# Mutating a helical minibinder against an Acinetobacter lipase

A phenylalanine on a loop of the Acinetobacter lipase marked the site addressed by this 64-residue minibinder. Beside it lay other nonpolar residues and helices mixing leucines with glutamates and glutamines.

Target sequence: MLLVDSAGVYQSANTPYLKDTTQLKDLVVRKTGDFDKLMNLVMQSPPFIPVELRVAQEKLMIQQSANTYKMVEQLVTMSKLYTPDSFALIARGLEQPVFIVWGKQDKIINVEAAYELKNLLKNAEPPLILEGIGHMPILEAEQLMVQPYLKFLQKIK

Starting binder: MREEMRKFFEEALRMLKEFIKNSDGEGKKKAKQIEEMLNHYYKKGNFSMLKFAYQFFEQLKRSR

A model of the two together, with the target as the first chain:
């Protein structure tokens, strides 16, 4: 199993979004300028996207903001079904091998959650912590993950 | 995986270049920016961003 900046209910809740999941509603792109703010929040080094494509993406997200709000409300409701203790009980029940990757500068789900997950899981390797990477390592630095993940897969044949 | 990314890139680029040939105005401008983005992420070896760049092409095709 591969976990990358994984959602959960953590004792190590050190960001506004972990302390109060209703704050996730503030991340919905609703007006001009919101897309760039979101990209700068979720990624340490936002990727290259040509200007006309960024403008188009923002307009689309604004048009879909009501649907995005609905999805965020469902996520908030789901998050309130758990406590750190009940989440930990579920995590301790996982028997399969787990590979954990986390951006060190993740501002949505703080990096301490990676170490908390490692300590809860029966069969997890030490987390791969990526310096200079935020909440989206697959988009920000996919190439840094490929070889370590392939090595993990070879171990668990 | 590298071969899968190369095949995806080559097919996406082929379709996009055909689109550019048959386009003008803002559609052509956006398509050229999508090509720039595809080339950038193929060169970097970032398959996730390559797929993301392709989604802009899908949007462009639907806006006709």
């Amino acid at each position: 199993m591969l976990l990358v900046d994984s959602a959960g209910v953590y004792q190590s809740a050190n960001t506004p979004y972990l302390k109060d999941t209703t704050q996730l509603k503030d991340l919905v792109v609703r007006k001009t300028g919101d897309f760039d703010k979101l990209m700068n929040l979720v990624m340490q080094s936002p990727p290259f996207i040509p200007v006309e494509l960024r403008v188009a993406q923002e307009k689309l997200m604004i048009q879909q903001s009501a649907n995005t709000y609905k999805m965020v409300e469902q996520l908030v409701t789901m998050s309130k079904l758990y406590t750190p203790d009940s989440f930990a009980l579920i995590a301790r029940g996982l028997e399969q091998p787990v590979f954990i990757v986390w951006g060190k500068q993740d501002k949505i789900i703080n990096v301490e959650a990676a170490y908390e997950l490692k300590n809860l899981l029966k069969n997890a390797e030490p987390p791969l912590i990526l310096e200079g990477i935020g909440h989206m390592p697959i988009l920000e630095a996919e190439q840094l993950m490929v070889q370590p993940y392939l090595k993990f897969l070879q171990k668990i044949k | 995986m590298r071969e899968e990314m190369r095949k995806f890139f080559e097919e996406a680029l082929r379709m996009l270049k055909e689109f550019i040939k048959n386009s003008d105005g803002e559609g052509k401008k956006k398509a050229k920016q999508i090509e720039e983005m595809l080339n950038h992420y193929y060169k970097k070896g970032n398959f996730s961003m390559l797929k993301f760049a392709y989604q802009f092409f899908e949007q462009l095709k639907r806006s006709r």

All structures and binding effects described here came from computer prediction, not laboratory testing. Every mutation was in the binder, and each round was compared with the baseline, the best design up to then. Initially, the binder's second helix lay along target Phe48 to Leu53, while its third reached from target Glu142 to Leu60.

## Round 1: methionine in place of Ile34, tyrosine in place of Asn46, glutamine in place of Phe56

Ile34 rested on target Leu53, loop residue Asn46 grazed target Leu139 and Glu142, and Phe56 covered target Ile49, Leu53 and Gln57. After these mutations, the binder was predicted to hold on far more loosely than the baseline. It could not be placed reliably. Putting a polar amide against nonpolar residues was one possible cause.

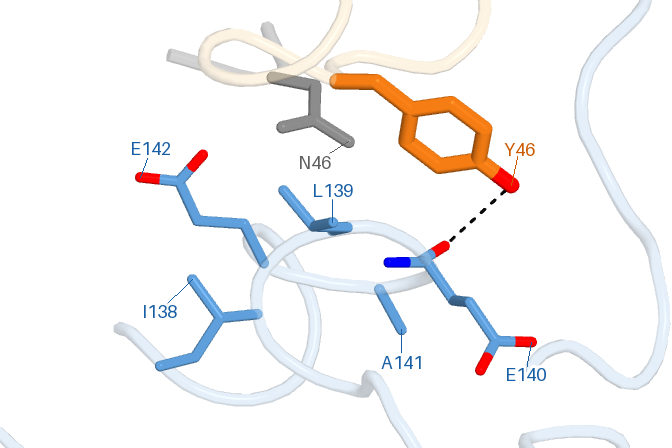
Tyrosine in place of Asn46 near target Leu139 and Glu142, with the old side chain gray, the new one orange and target residues blue. In every panel, a dashed line is a polar contact in that particular model; some don't hold up in repeat predictions, and the text doesn't count them.

## Round 2: alanine in place of Ile34, isoleucine in place of Phe47

Ile34 met target Leu53, while Phe47, on the third helix, hydrogen-bonded to target Glu142 through its backbone. The pair seemed to hurt predicted binding. Ile47 kept that bond, but Ala34 scarcely reached the leucine, suggesting a cost from lost packing.

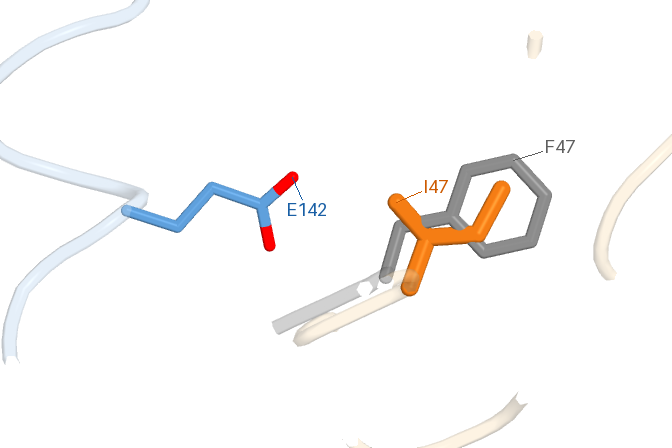
Isoleucine in place of Phe47, with target Glu142.

## Round 3: leucine in place of Glu36, isoleucine in place of Met37, leucine in place of Met49

Glu36 leaned on target Phe48, Met37 on target Ile49 and Pro50, and Met49 on target Pro47 and Leu139. The mutations greatly weakened predicted binding, and no dependable arrangement emerged. Branched isoleucine may have fitted position 37 less well than flexible methionine, though it was not tested alone.

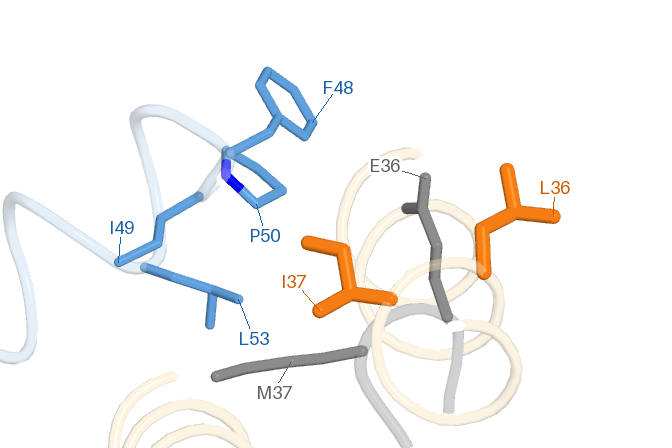
Isoleucine in place of Met37 and leucine in place of Glu36, near target Phe48, Ile49 and Pro50.

## Round 4: isoleucine in place of His40, tryptophan in place of Tyr41, histidine in place of Phe47, tyrosine in place of Phe56

His40 and Tyr41 both lay against target Phe48, with Tyr41 also hydrogen-bonding to its backbone. Phe47 bonded to target Glu142, and Phe56 covered target Ile49, Leu53 and Gln57. The variant performed far worse than the baseline in prediction, and its placement was uncertain. Tryptophan may have been too bulky beside the target loop.

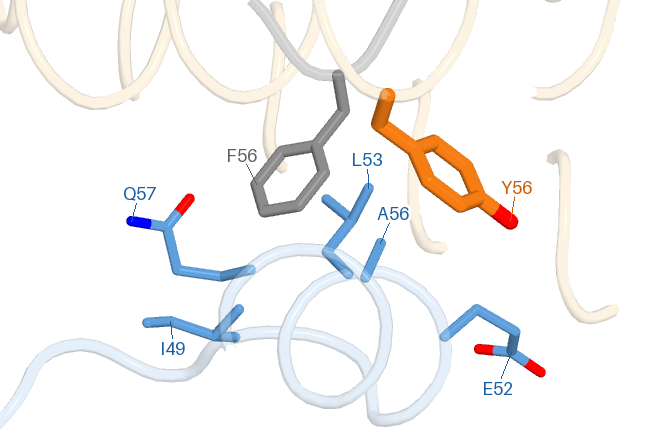
Tyrosine in place of Phe56, near target Ile49, Leu53 and Gln57.

## Round 5: tyrosine in place of Gln33, valine in place of His40, phenylalanine in place of Ser48

Gln33 sat against target Pro50, Glu52 and Leu53, hydrogen-bonding to the Glu52 backbone. His40 touched target Phe48, and Ser48's backbone bonded to target Glu142. Given these mutations, the binder was expected to bind worse.

Tyr33 kept its neighbors and bonded to target Glu52, Val40 still met target Phe48, and the new phenylalanine reached target Ile138, Leu139 and Glu142. However, binder Lys29 lost its packing and salt bridge with target Glu52. The added bulk may have disturbed the fit.

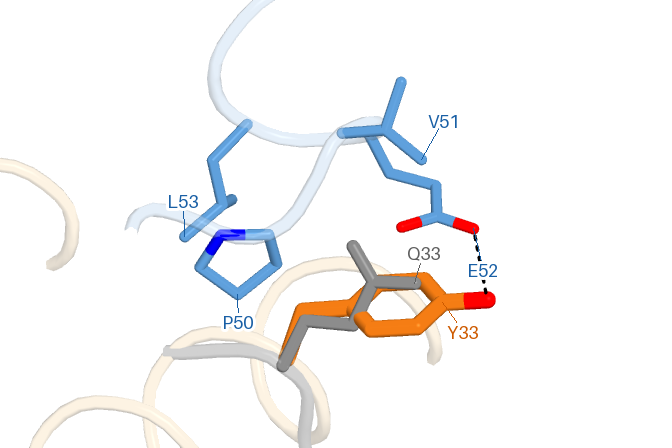
Tyrosine in place of Gln33, near target Pro50, Glu52 and Leu53.

## Round 6: asparagine in place of Gln33, serine in place of Asn46, leucine in place of Phe56

Gln33 met target Pro50, Glu52 and Leu53, Asn46 brushed target Leu139 and Glu142, and Phe56 spanned target Ile49, Leu53 and Gln57. Taken as a whole, the variant was modelled as binding less tightly than the baseline. Asn33 and Ser46 hydrogen-bonded to target Glu52 and Glu142 respectively, but Leu56 reached only target Leu53. Contacts gained elsewhere apparently did not compensate for the ring's coverage.

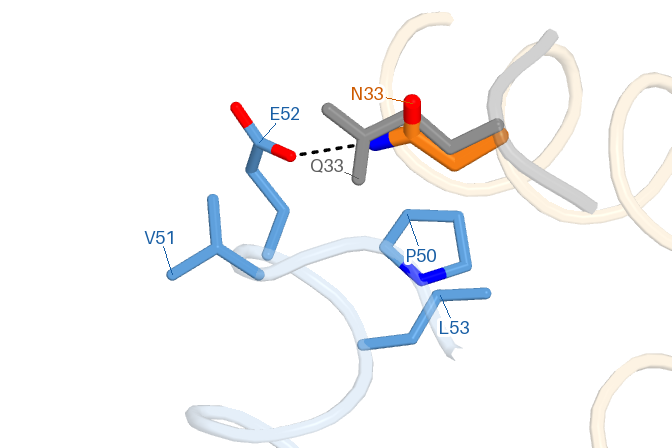
Asparagine in place of Gln33, near target Pro50, Glu52 and Leu53.

## Round 7: alanine in place of Gln33, histidine in place of Tyr41

Gln33 and Tyr41 hydrogen-bonded to the target backbone at Glu52 and Phe48 respectively, besides packing there. After these mutations, the binder was predicted to hold on far more tightly, and both entered the baseline.

Ala33 gave up its hydrogen bond yet still touched target Pro50, Glu52 and Leu53. His41 kept the Phe48 interactions and added target Pro47. Binder Glu26 no longer sat near the like charge of target Glu52, although Lys29 lost its salt bridge. Smaller side chains plausibly let the helix seat better, but neither could be credited separately.

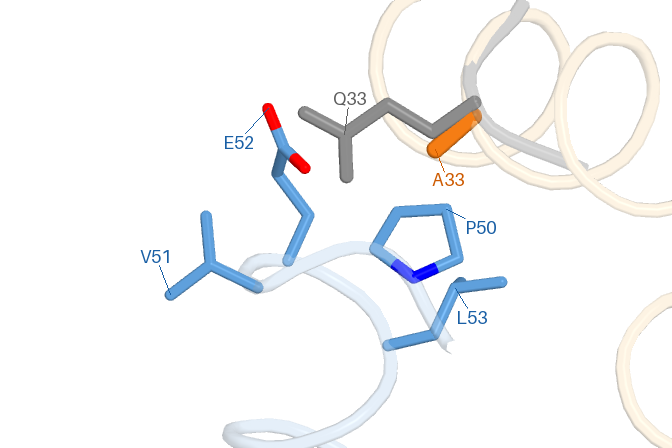
Alanine in place of Gln33, near target Pro50, Glu52 and Leu53.

## Round 8: arginine in place of Asn46, methionine in place of Phe47, alanine in place of Ser48

Asn46 now hydrogen-bonded to target Leu139's backbone. Phe47 and Ser48 held target Glu142 through their backbones, with serine's side chain contributing too. The trio seemed to help predicted binding and was carried forward.

Arg46 bonded to target Gln143, and both backbone bonds survived. A positive charge probably suited the neighborhood of target Glu140 and Glu142, although no salt bridge appeared.

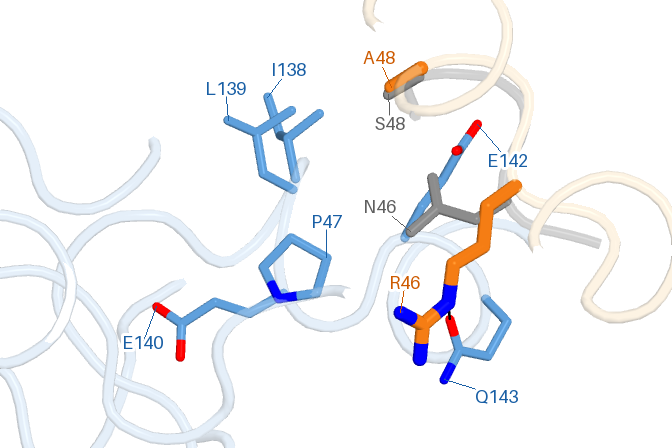
Arginine in place of Asn46 and alanine in place of Ser48, near target Glu140, Glu142 and Gln143.

## Round 9: isoleucine in place of Met37, tyrosine in place of Gly45, asparagine in place of Arg46, methionine in place of Phe56

Met37 touched target Ile49 and Pro50, loop residue Gly45 skimmed target Glu142, Arg46 bonded to target Gln143, and Phe56 covered target Ile49, Leu53 and Gln57. The mutations sharply weakened predicted binding, leaving no trustworthy placement. Both nonpolar residues flanking target Ile49 had changed, which may have undermined the interface.

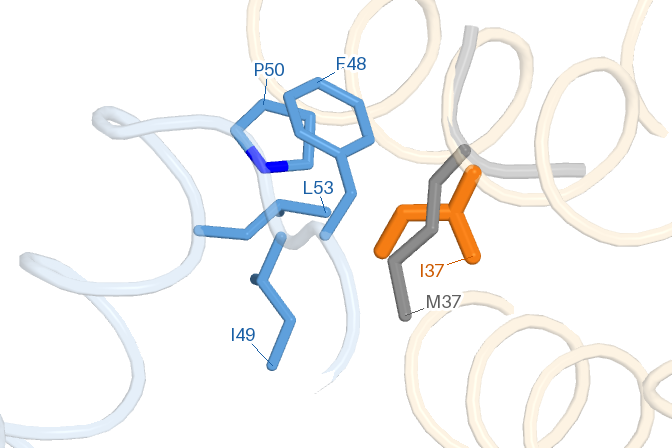
Isoleucine in place of Met37, near target Ile49, Pro50 and Leu53.

## Round 10: glutamate in place of Arg46, threonine in place of Met49

Arg46 bonded to target Gln143, and Met49 lay on target Pro47 and Leu139. The variant's computed performance was far below the baseline's, with no settled position on the target. Glutamate could have been repelled by target Glu140 and Glu142, while threonine offered less nonpolar surface.

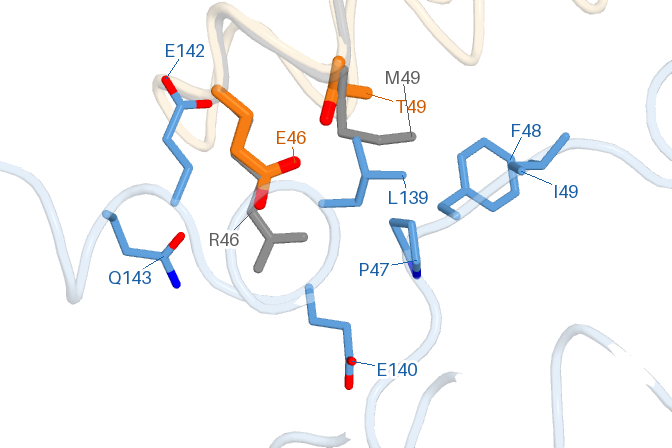
Threonine in place of Met49 and glutamate in place of Arg46, overlaid on the earlier pose near target Pro47, Leu139 and Glu142.

## Round 11: phenylalanine in place of Met37, asparagine in place of Met47

Met37 rested on target Ile49 and Pro50, and Met47's backbone bonded to target Glu142. With these mutations, the binder was expected to bind far worse.

The binder shifted. Phe37 added target Leu53, but Asn47 made no lasting contact, His41 left target Pro47, and Phe56 left target Ile49 and Gln57. The rigid ring may have pushed its neighbors away.

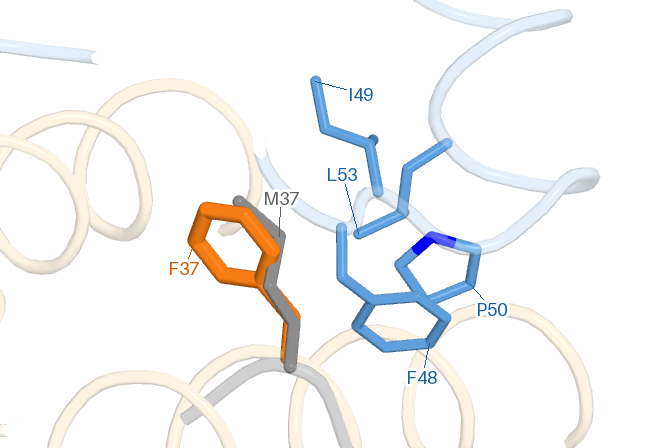
Phenylalanine in place of Met37, near target Ile49, Pro50 and Leu53.

## Round 12: glycine in place of Ala33, tyrosine in place of Phe56

Ala33 touched target Pro50, Glu52 and Leu53, and Phe56 touched target Ile49, Leu53 and Gln57. Overall, the variant was predicted to bind less tightly than the baseline.

Tyr56 kept its packing and added a bond to target Leu53's backbone, whereas Gly33 only grazed target Pro50 and Leu53. Losing alanine's methyl group probably cost both contact and helix stability.

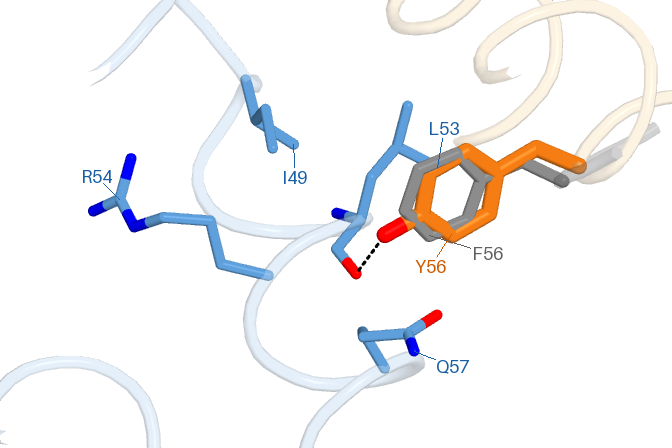
Tyrosine in place of Phe56, near target Ile49, Leu53 and Gln57.

## Round 13: leucine in place of Lys30, Met49 and Phe52, arginine in place of Gln59

Lys30, on the second helix, brushed target Leu53 and Ala56. On the third, Met49 met target Pro47 and Leu139, Phe52 met target Ile49, and Gln59 skimmed target Gln57 and Leu60. Afterward, the binder was modelled as holding on more tightly, and all four mutations joined the baseline.

Leu30 packed against target Glu52, while Arg59 bonded to target Gln57 and lay along Leu60. These gains may have outweighed the losses: Leu49 kept only target Pro47, Leu52 hardly reached target Ile49, His41 left target Pro47, and Phe56 left target Gln57. Leu49's presence here suggested that it alone did not explain round 3.

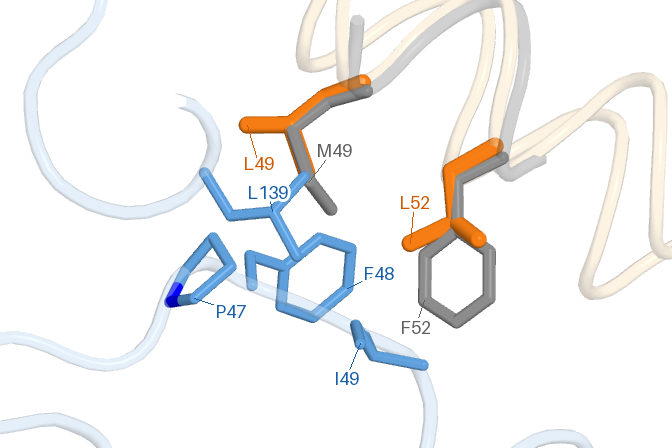
Leucine in place of Met49 and Phe52, near target Pro47, Ile49 and Leu139.

## Round 14: proline in place of Gly25, tyrosine in place of His40

Loop residue Gly25 made no regular target contact, while His40 lay against target Phe48. The pair seemed not to matter for predicted binding, so the baseline stood. Pro25 stayed clear of the target, and Tyr40 apparently supplied equivalent ring packing.

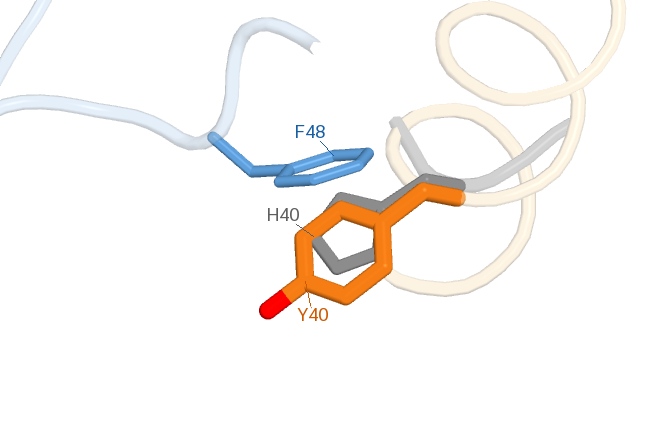
Tyrosine in place of His40, with target Phe48.

## Round 15: arginine in place of Glu35, tyrosine in place of His40, leucine in place of Arg64

Of the second-helix residues Glu35 and His40 and the terminal Arg64, only His40 consistently touched the target, at Phe48. The mutations left predicted binding essentially unchanged and were not kept. Tyr40 preserved that contact, and the charge changes probably mattered little because they lay outside the interface.

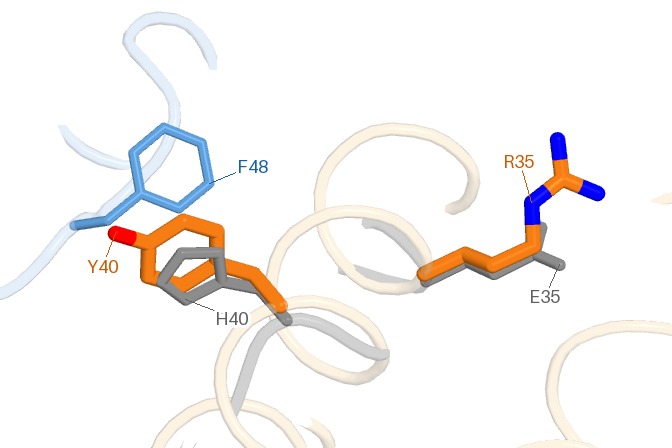
Tyrosine in place of His40 and arginine in place of Glu35, with target Phe48.

## Round 16: tryptophan in place of Ala33, valine in place of His41, threonine in place of Arg46

Ala33 fitted against target Pro50, Glu52 and Leu53, His41 packed against and bonded to target Phe48, and Arg46 now only skirted target Leu139, Glu140, Glu142 and Gln143. The variant performed far worse in prediction and could not be positioned with confidence. Tryptophan likely crowded a tight spot, and valine's side chain could not hydrogen-bond.

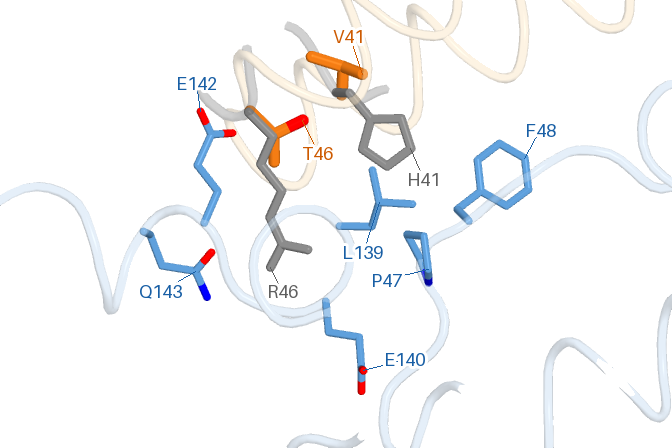
Threonine in place of Arg46 and valine in place of His41, overlaid on the earlier pose near target Phe48, Leu139 and Glu142.

## Round 17: glutamine in place of Met15, isoleucine in place of Phe19, tyrosine in place of His40

Met15 and Phe19, on the first helix, had no persistent target contact, and His40 touched target Phe48. Given these mutations, the binder was expected to bind about as well, and the baseline remained. Positions 15 and 19 stayed off the interface, and Tyr40 kept its partner. Phe56 traded target Ile49 for Gln57, apparently at little cost.

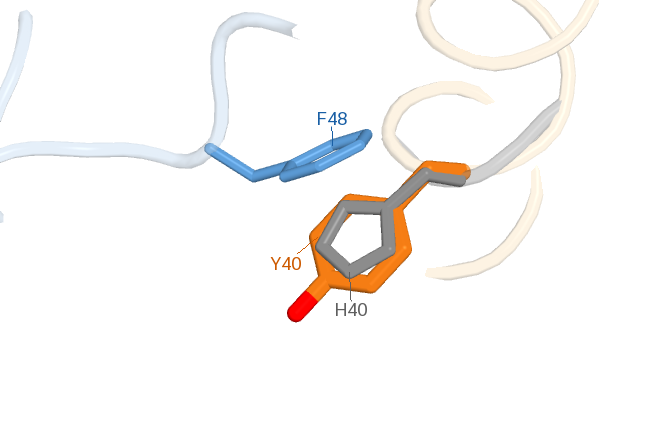
Tyrosine in place of His40, with target Phe48.

## Round 18: glutamine in place of Ala33 and Ala48, asparagine in place of Arg46, glutamate in place of Leu49

Ala33 touched target Pro50, Glu52 and Leu53, Arg46 skirted target Glu142 and its neighbors, Ala48's backbone bonded to that glutamate, and Leu49 met target Pro47. Taken together, the mutations were predicted to make binding far looser.

Gln33 and Asn46 gained bonds to the target backbone. However, Gln48 exchanged its Glu142 bond for packing, Glu49 put a charge against target Pro47, and binder Glu26 again approached target Glu52. Those liabilities plausibly outweighed the new bonds.

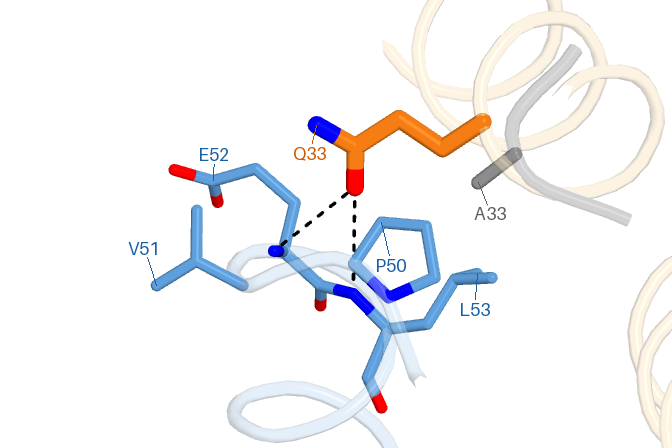
Glutamine in place of Ala33, near target Pro50, Glu52 and Leu53.

## What the predictions favored for this target

The best design came from round 13 and included the mutations of rounds 7 and 8. Its interface was modelled confidently, and its predicted binding was far better than the starting binder's.

Final binder: MREEMRKFFEEALRMLKEFIKNSDGEGKKLAKAIEEMLNHHYKKGRMALLKLAYQFFERLKRSR

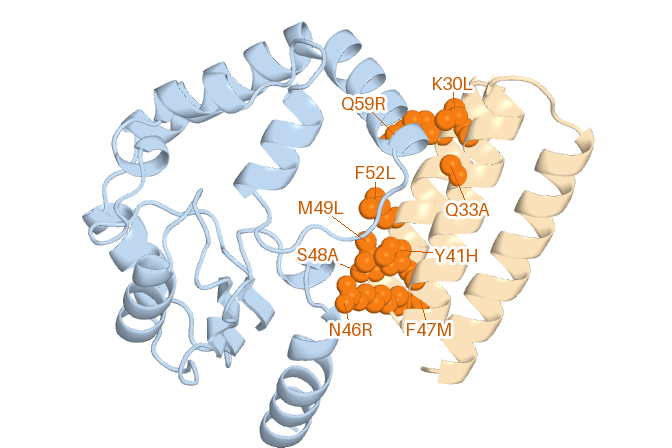
The whole final complex, with the target pale blue, the binder pale orange and side chains differing from the start as orange spheres.

The predictions favored close, largely nonpolar packing over the target stretch from Pro47 to Leu53. The binder supplied it with small Ala33, flexible Met37, Leu30, Ile34, Leu49 and aromatic Phe56. At target Phe48, they favored a ring able to bond to the backbone, as binder His41 did, while position 40 accepted histidine or tyrosine.

At the edges, they favored backbone bonds from binder positions 47 and 48 to target Glu142, with arginines at 46, near the target's glutamates, and at 59, against target Gln57 and Leu60.

The changes to avoid appeared to be glycine or larger side chains at binder position 33, isoleucine or phenylalanine at 37, glutamate at 46, polar residues at 49, and loss of the ring at 56. Because mutations always came in groups, these preferences remained inferences.